The target is a small bacterial carrier domain-containing protein, or possibly one domain of it. The site lies mostly on helices, where a patch of nonpolar side chains is accompanied by serines and glutamates. The binder is a nanobody.

Target sequence: MTNFEKIALLEEMMELGEGSLSEETVLADIEEWDSMAALSLIFLMSENFGKELKGPQIRKLKTIKDIIDIMV

Starting nanobody: EVQLVESGGGLVQPGGSLRLSCAASDYTFGIRIMGWYRQAPGKGREFVAAISSSGITLYADSVKGRFTISRDNSKNTVYLQMNSLRAEDTAVYYCAATPYGSSWKWYWGQGTQVTVSS

Backbone model:
């Protein structure tokens, strides 16, 4: 899966328009990045990548690049 | 538009049990995730538990070992078995769900009151 496709998944997850996010986008600056988005990301990681994302790992995420780097 | 209807709330003594239910309707492709949030007076909504259609579960630390989430995929109904209830569990409990489809929109129920009091 390309970084473009990974960003597109995150845009869909947070109901953002195509092209709204870049790798450099800071999560704290995204209004839609809230507790529901974090819950969605946990299930997205399990469903699409077979990975169990835990609370401490989520709290360390700062940018979209940080999320893309674990979407493997 | 997905509709969610909660039931099962009520008044219970500390140490008691309640079982909440939430039925989803008006979905096209099934429900990806169903879960529960709660809101105590004067506080924000807090996560309680969630379950995916494949049965993957997640619990808040404050409820682990006391609450059990389950779902009936044939009815798209989620349940929350609440045991060993404490005064701190007093809140309005909200069902939340995100359907399958092209986005992860979350839908909310109206809430059901759970009161744990002597």
């Amino acid at each position: 899966m390309t970084n473009f496709e990974k960003i597109a998944l995150l845009e869909e997850m947070m109901e953002l328009g195509e092209g709204s996010l870049s790798e450099e986008t800071v999560l704290a600056d995204i209004e839609e990045w809230d507790s529901m988005a974090a819950l969605s990301l946990i299930f997205l990681m399990s469903e699409n990548f077979g990975k169990e994302l835990k609370g401490p790992q989520i709290r360390k995420l700062k940018t979209i690049k940080d999320i893309i780097d674990i979407m493997v | 538009e997905v509709q969610l209807v909660e039931s099962g709330g009520g008044l219970v003594q500390p140490g008691g049990s309640l079982r909440l239910s939430c039925a989803a309707s008006d979905y096209t492709f099934g429900i990806r995730i169903m879960g529960w949030y709660r809101q105590a007076p004067g506080k924000g909504r807090e996560f309680v538990a969630a379950i995916s259609s494949s049965g993957i579960t997640l619990y808040a630390d404050s409820v682990k070992g006391r609450f059990t989430i389950s779902r009936d995929n044939s009815k798209n109904t989620v349940y929350l078995q609440m045991n060993s209830l404490r005064a701190e569990d007093t809140a309005v409990y909200y069902c939340a769900a995100t359907p399958y489809g092209s986005s992860w929109k979350w839908y909310w129920g109206q809430g059901t009151q759970v009161t744990v009091s002597s």

Numbering runs sequentially along each chain and follows no antibody scheme. All structures and binding outcomes here are computed, not measured.

In the starting model, the target's M36 and L39 meet the nanobody's framework and W106 of its CDR3 loop. The target's F43 lies against I33 of CDR1 and A50, S52 and I56 of CDR2, while the binder's W104 reaches the target's M13, S40 and L44. Each trial makes one mutation in the running best, initially this starting nanobody.

What happens when W106F gives CDR3 a smaller aromatic ring?

Prediction: The mutant is a far poorer predicted binder. W106 rests against the target's M36 and L39 and hydrogen-bonds to its S40. Phenylalanine offers less surface and no side-chain donor, which may explain the drop, but the mutant cannot be placed reliably on the target, so its contacts are unknown.

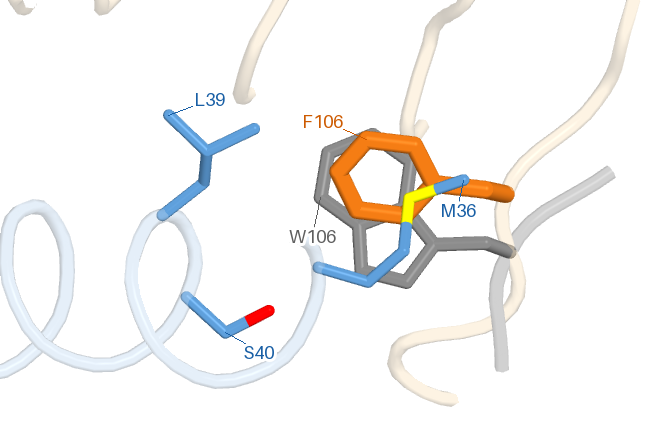
W106F beside the target's M36, L39 and S40, with the old side chain in gray, the new one in orange and the target's residues in blue. In every panel, a dashed line is a polar contact in that particular model; the discussion ignores those that don't recur across predictions.

Does S103R, a long positive side chain in CDR3, make a difference?

Prediction: Predicted binding is essentially unchanged, and serine stays. S103 only grazes the target's E12 and E15, whereas arginine lies along the target's E15 and hydrogen-bonds to its L16 backbone. The cost of ordering a flexible side chain may offset these contacts.

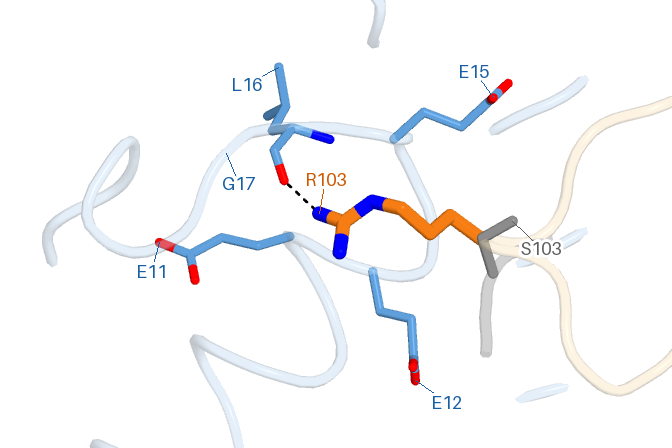
S103R with nearby target residues, including E12, E15 and L16.

How does I33T, a smaller and more polar residue in CDR1, fare?

Prediction: It ranks far lower. Both isoleucine and threonine touch the target's F43, so the contact itself survives. Its quality probably suffers, since threonine brings a hydroxyl and less hydrocarbon to a nonpolar ring.

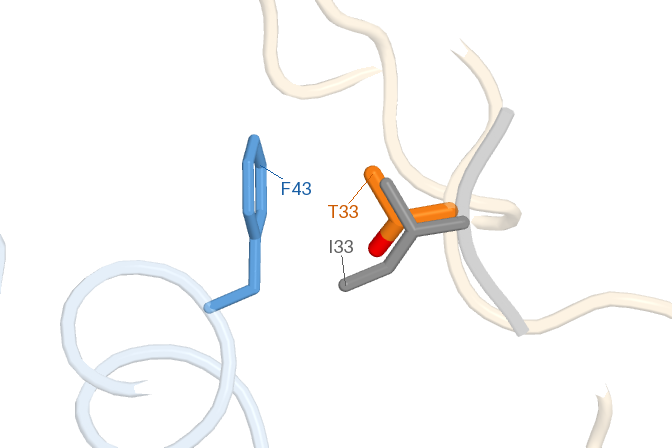
I33T next to the target's F43.

What if S52V makes a CDR2 position nonpolar?

Prediction: It ranks about level and is not kept. Valine meets the target's F43 as serine does, but the surroundings shift. The binder's R32, I33 and Y37 gain contacts with the target's F43, L39 and S35, respectively. Meanwhile, the binder's A50 and I56 lose their packing with the target's F43, and W104 with the target's L44. The gains and losses may cancel.

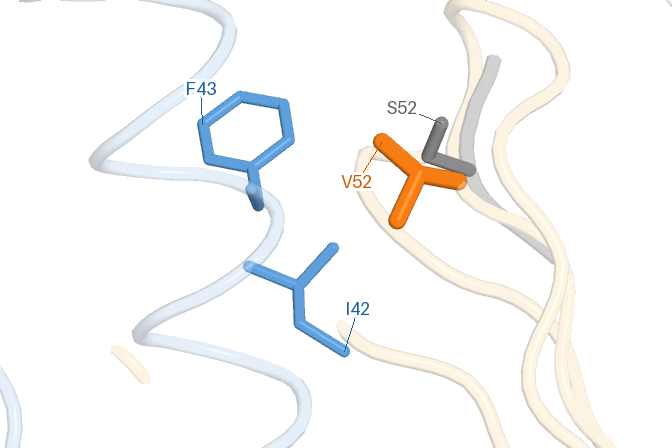
S52V near the target's I42 and F43, with the old binder laid onto the new pose.

And S52N, which puts an amide at the same position?

Prediction: This design is predicted to bind better and becomes the running best. Asparagine stays against the target's F43 and adds a hydrogen bond to its E47, although the binder's I56 eases away from that ring. The amide reaches farther than serine's hydroxyl and, unlike valine, can donate to a carboxylate, a plausible source of the gain.

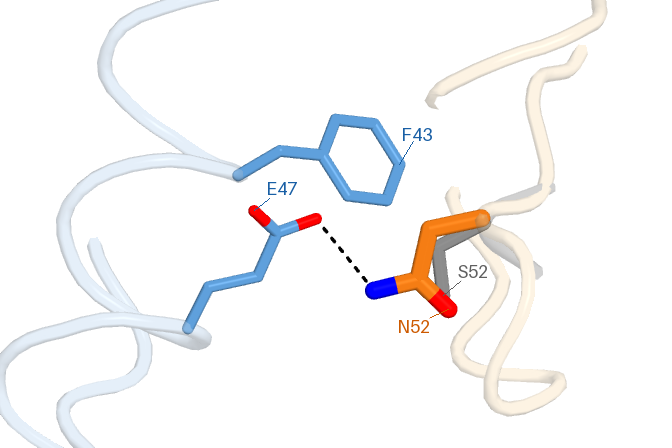
S52N alongside the target's F43 and E47.

What follows when Y100G removes a CDR3 side chain?

Prediction: Predicted binding is reduced. Y100 has no consistent contact with the target, and glycine only brushes the target's E47, so contacts do not explain the loss. Tyrosine may support the loop's shape, or glycine may make it too flexible.

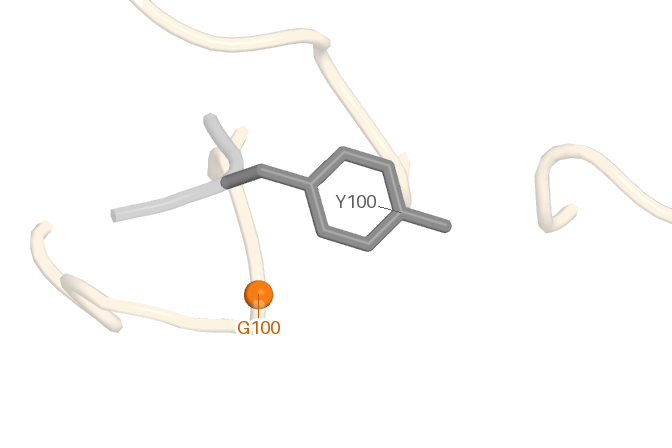
Y100G, with the old binder superimposed on the new pose and no target residue close enough to draw.

Does it matter if S102A takes a hydroxyl out of CDR3?

Prediction: The design performs about the same in silico, and serine is retained. Either residue just skims the target's E12, suggesting that the hydroxyl contributes little.

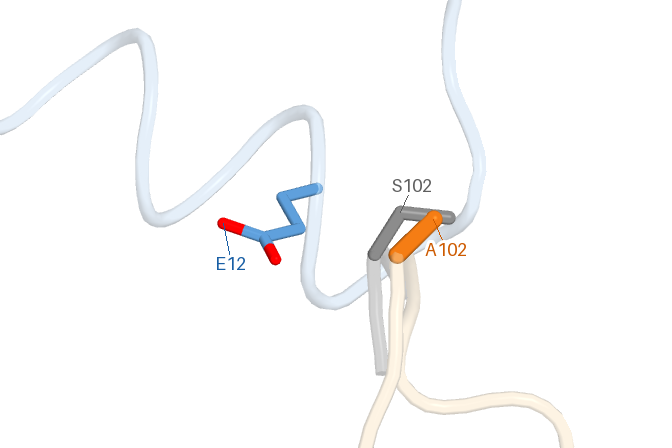
S102A and the target's E12.

How about K105I, trading a CDR3 charge for a branched hydrocarbon?

Prediction: It underperforms in silico. Lysine and isoleucine both lie against the target's E15. A positive side chain probably suits this acidic neighbour better, even without a modelled salt bridge.

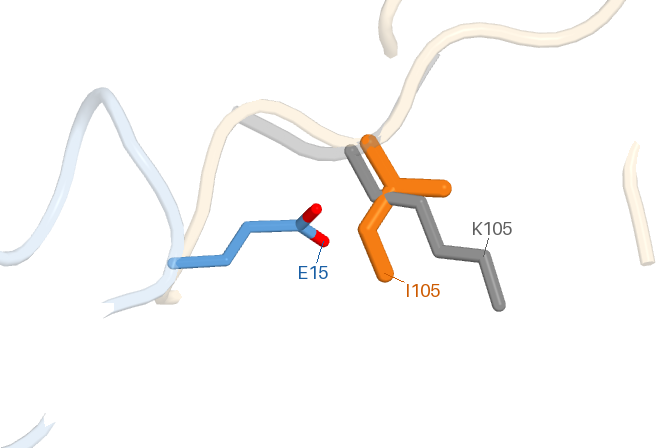
K105I beside the target's E15.

What does S103L do by placing leucine in CDR3?

Prediction: The mutant is predicted to bind far worse. In the running best, S103 sits against the target's E15, while leucine contacts the target's E12 instead. Since arginine is tolerated here in the earlier trial, size alone seems an unlikely cause. A purely nonpolar group among glutamates may be the trouble.

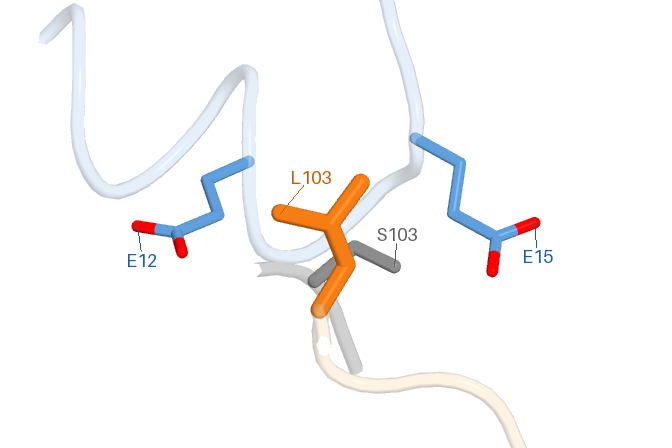
S103L with the target's E12 and E15.

Where does L58Y, an aromatic substitution in CDR2, rank?

Prediction: It roughly ties with the running best, which keeps leucine. L58 contacts the target's I42, and tyrosine extends to its F43 as well. Leucine apparently supplies enough nonpolar surface already.

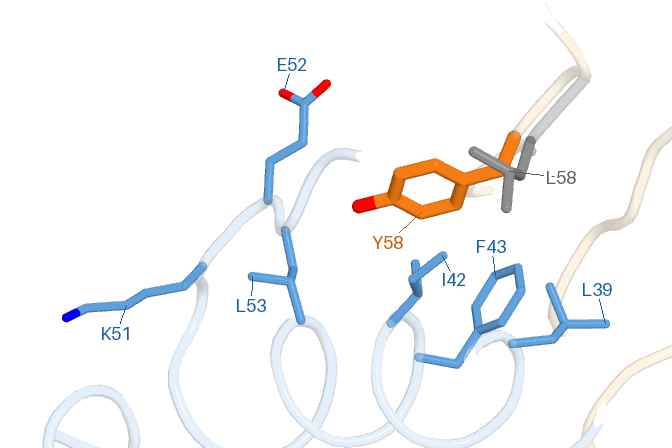
L58Y and the surrounding target residues, including L39, I42 and F43.

What comes of T98V, which swaps a hydroxyl for a methyl in CDR3?

Prediction: Predicted binding is improved, and T98V joins S52N in the running best. Neither threonine nor valine holds a lasting contact with the target, so the interface offers no direct explanation. Valine has a similar shape and might settle the base of the loop more favorably.

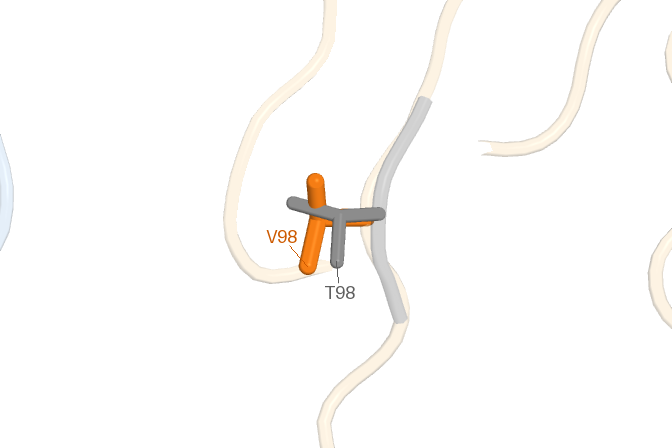
T98V, with no target residue near enough to be shown.

Is anything altered by I51Q, a polar replacement in CDR2?

Prediction: The ranking hardly moves, and the mutation is left behind. Both residues have only marginal contact with the target's F43. The binder's I56 regains its packing against that ring, with no evident benefit.

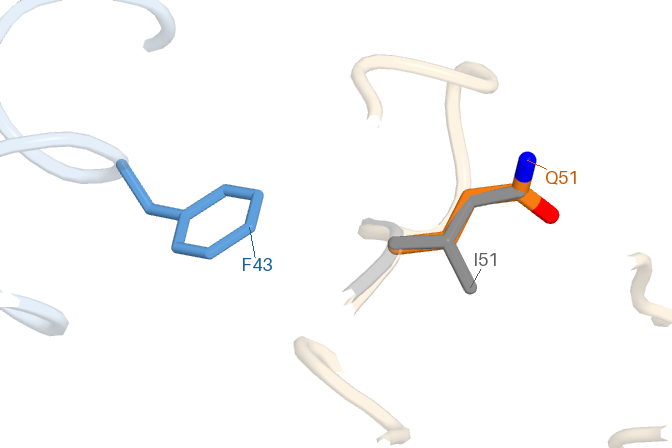
I51Q near the target's F43.

What is the effect of I56F, which introduces a phenyl ring into CDR2?

Prediction: It outperforms the running best in silico and is carried forward with S52N/T98V. Isoleucine only grazes the target's F43 and S46, whereas phenylalanine settles against the target's I42, F43, S46 and E52. The broad ring probably covers surface that the shorter side chain can scarcely reach.

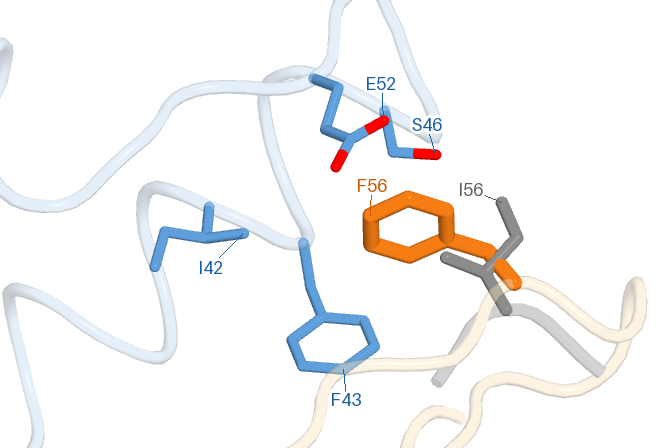
I56F with the target's I42, F43, S46 and E52.

How does the design respond to R32Y in CDR1?

Prediction: Predicted binding is greatly reduced. In the running best, R32 forms a salt bridge with the target's E47. Tyrosine touches and hydrogen-bonds to that glutamate but cannot pair charges with it. The binder's A50 gains contact with the target's L39, while W104 loses its backbone hydrogen bond to the target's E12 and its contact with the target's F43. Both the missing charge and the disturbed tryptophan may contribute.

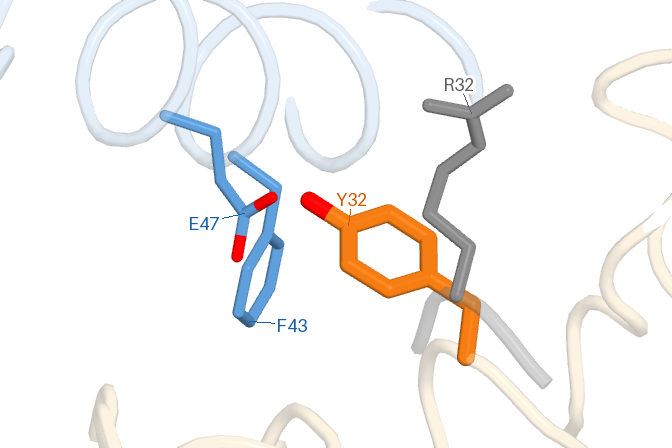
R32Y next to the target's F43 and E47.

What if I51G strips a CDR2 position down to its backbone?

Prediction: It is a comparable predicted binder, and isoleucine remains. Glycine, like isoleucine and glutamine, makes only glancing contact with the target's F43. This side chain seems to matter little to the modelled interface, though it could still matter for folding.

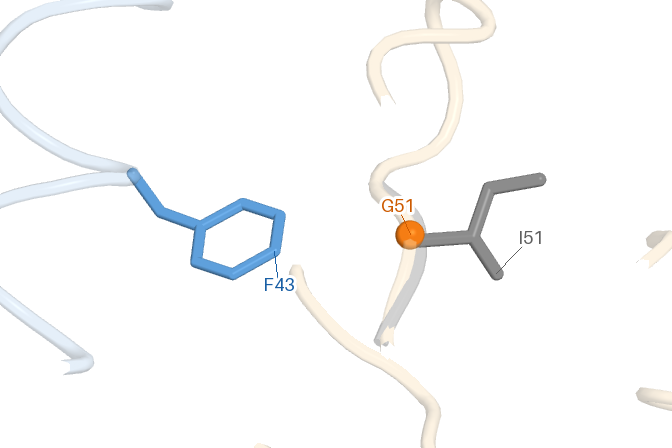
I51G and the target's F43.

Does S102P, which constrains the CDR3 backbone, change the picture?

Prediction: It ranks about the same and is not adopted. Proline brushes the target's E12 just as serine and alanine do, suggesting a tolerant position at the rim of the site.

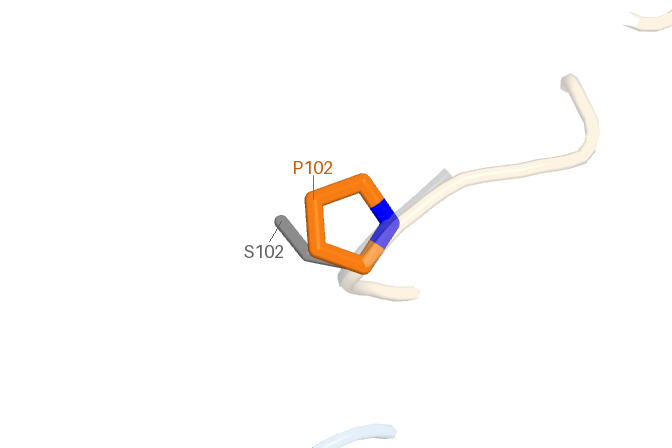
S102P, with no target residue close enough to appear.

What happens when I33Y brings a large aromatic residue into CDR1?

Prediction: It underperforms by a wide margin in silico. Tyrosine keeps isoleucine's contact with the target's F43 and adds packing and a hydrogen bond with its E47. The binder's N52 and S103 gain hydrogen bonds to the target's E47 and E15, respectively, and A50 reaches the target's L39. However, the binder loses R32's salt bridge, F56's contact with the target's I42 and W104's backbone bond to the target's E12. The bulky ring probably displaces interactions worth more than those it creates.

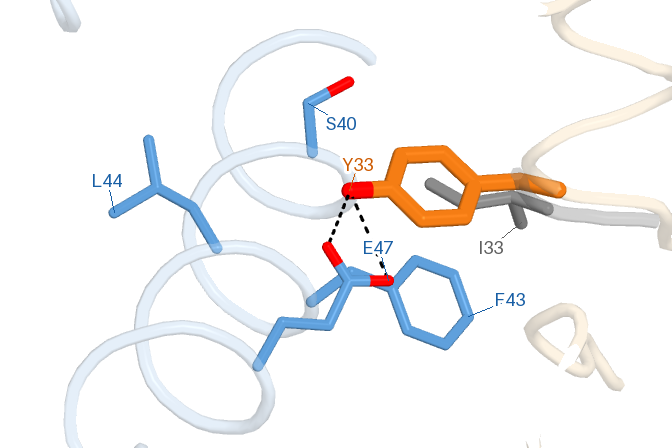
I33Y alongside the target's S40, F43, L44 and E47.

The best design overall is S52N/T98V/I56F, a far better predicted binder than the starting nanobody, with a confidently modelled interface.

Final nanobody: EVQLVESGGGLVQPGGSLRLSCAASDYTFGIRIMGWYRQAPGKGREFVAAINSSGFTLYADSVKGRFTISRDNSKNTVYLQMNSLRAEDTAVYYCAAVPYGSSWKWYWGQGTQVTVSS

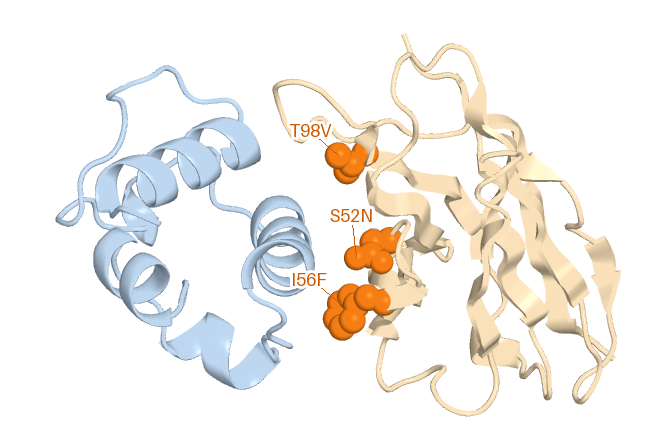
The whole final complex, with the target in pale blue, the binder in pale orange and the side chains that differ from the start as orange spheres.

The predictions favor a binder that covers this target's nonpolar patch with well-fitted hydrophobic side chains. Around the target's I42 and F43, that means phenylalanine at binder position 56, leucine or tyrosine at 58, and isoleucine at 33, where both a smaller polar residue and a larger aromatic one fare badly. The target's M36 and L39 are covered by the binder's Y37, F47, W108 and W106, the last also bonding to the target's S40. The binder's W104 spans the target's M13, S40, F43 and L44 and bonds to its E12 backbone. Among these last five aromatics, only W106 is tested by mutation, and phenylalanine is no substitute.

Near the target's glutamates, the predictions favor positive or polar partners: arginine at binder position 32, lysine at 105, and serine or arginine at 103. Asparagine is preferred at 52, although its hydrogen bond to the target's E47 does not persist in the final model. Away from direct contact, valine at 98 and tyrosine at 100 are favored, perhaps for loop shape, while 51 and 102 tolerate the changes tried. The mutations to avoid put purely nonpolar residues at 103 or 105, or gain new contacts at the expense of R32's salt bridge and W104's backbone hydrogen bond.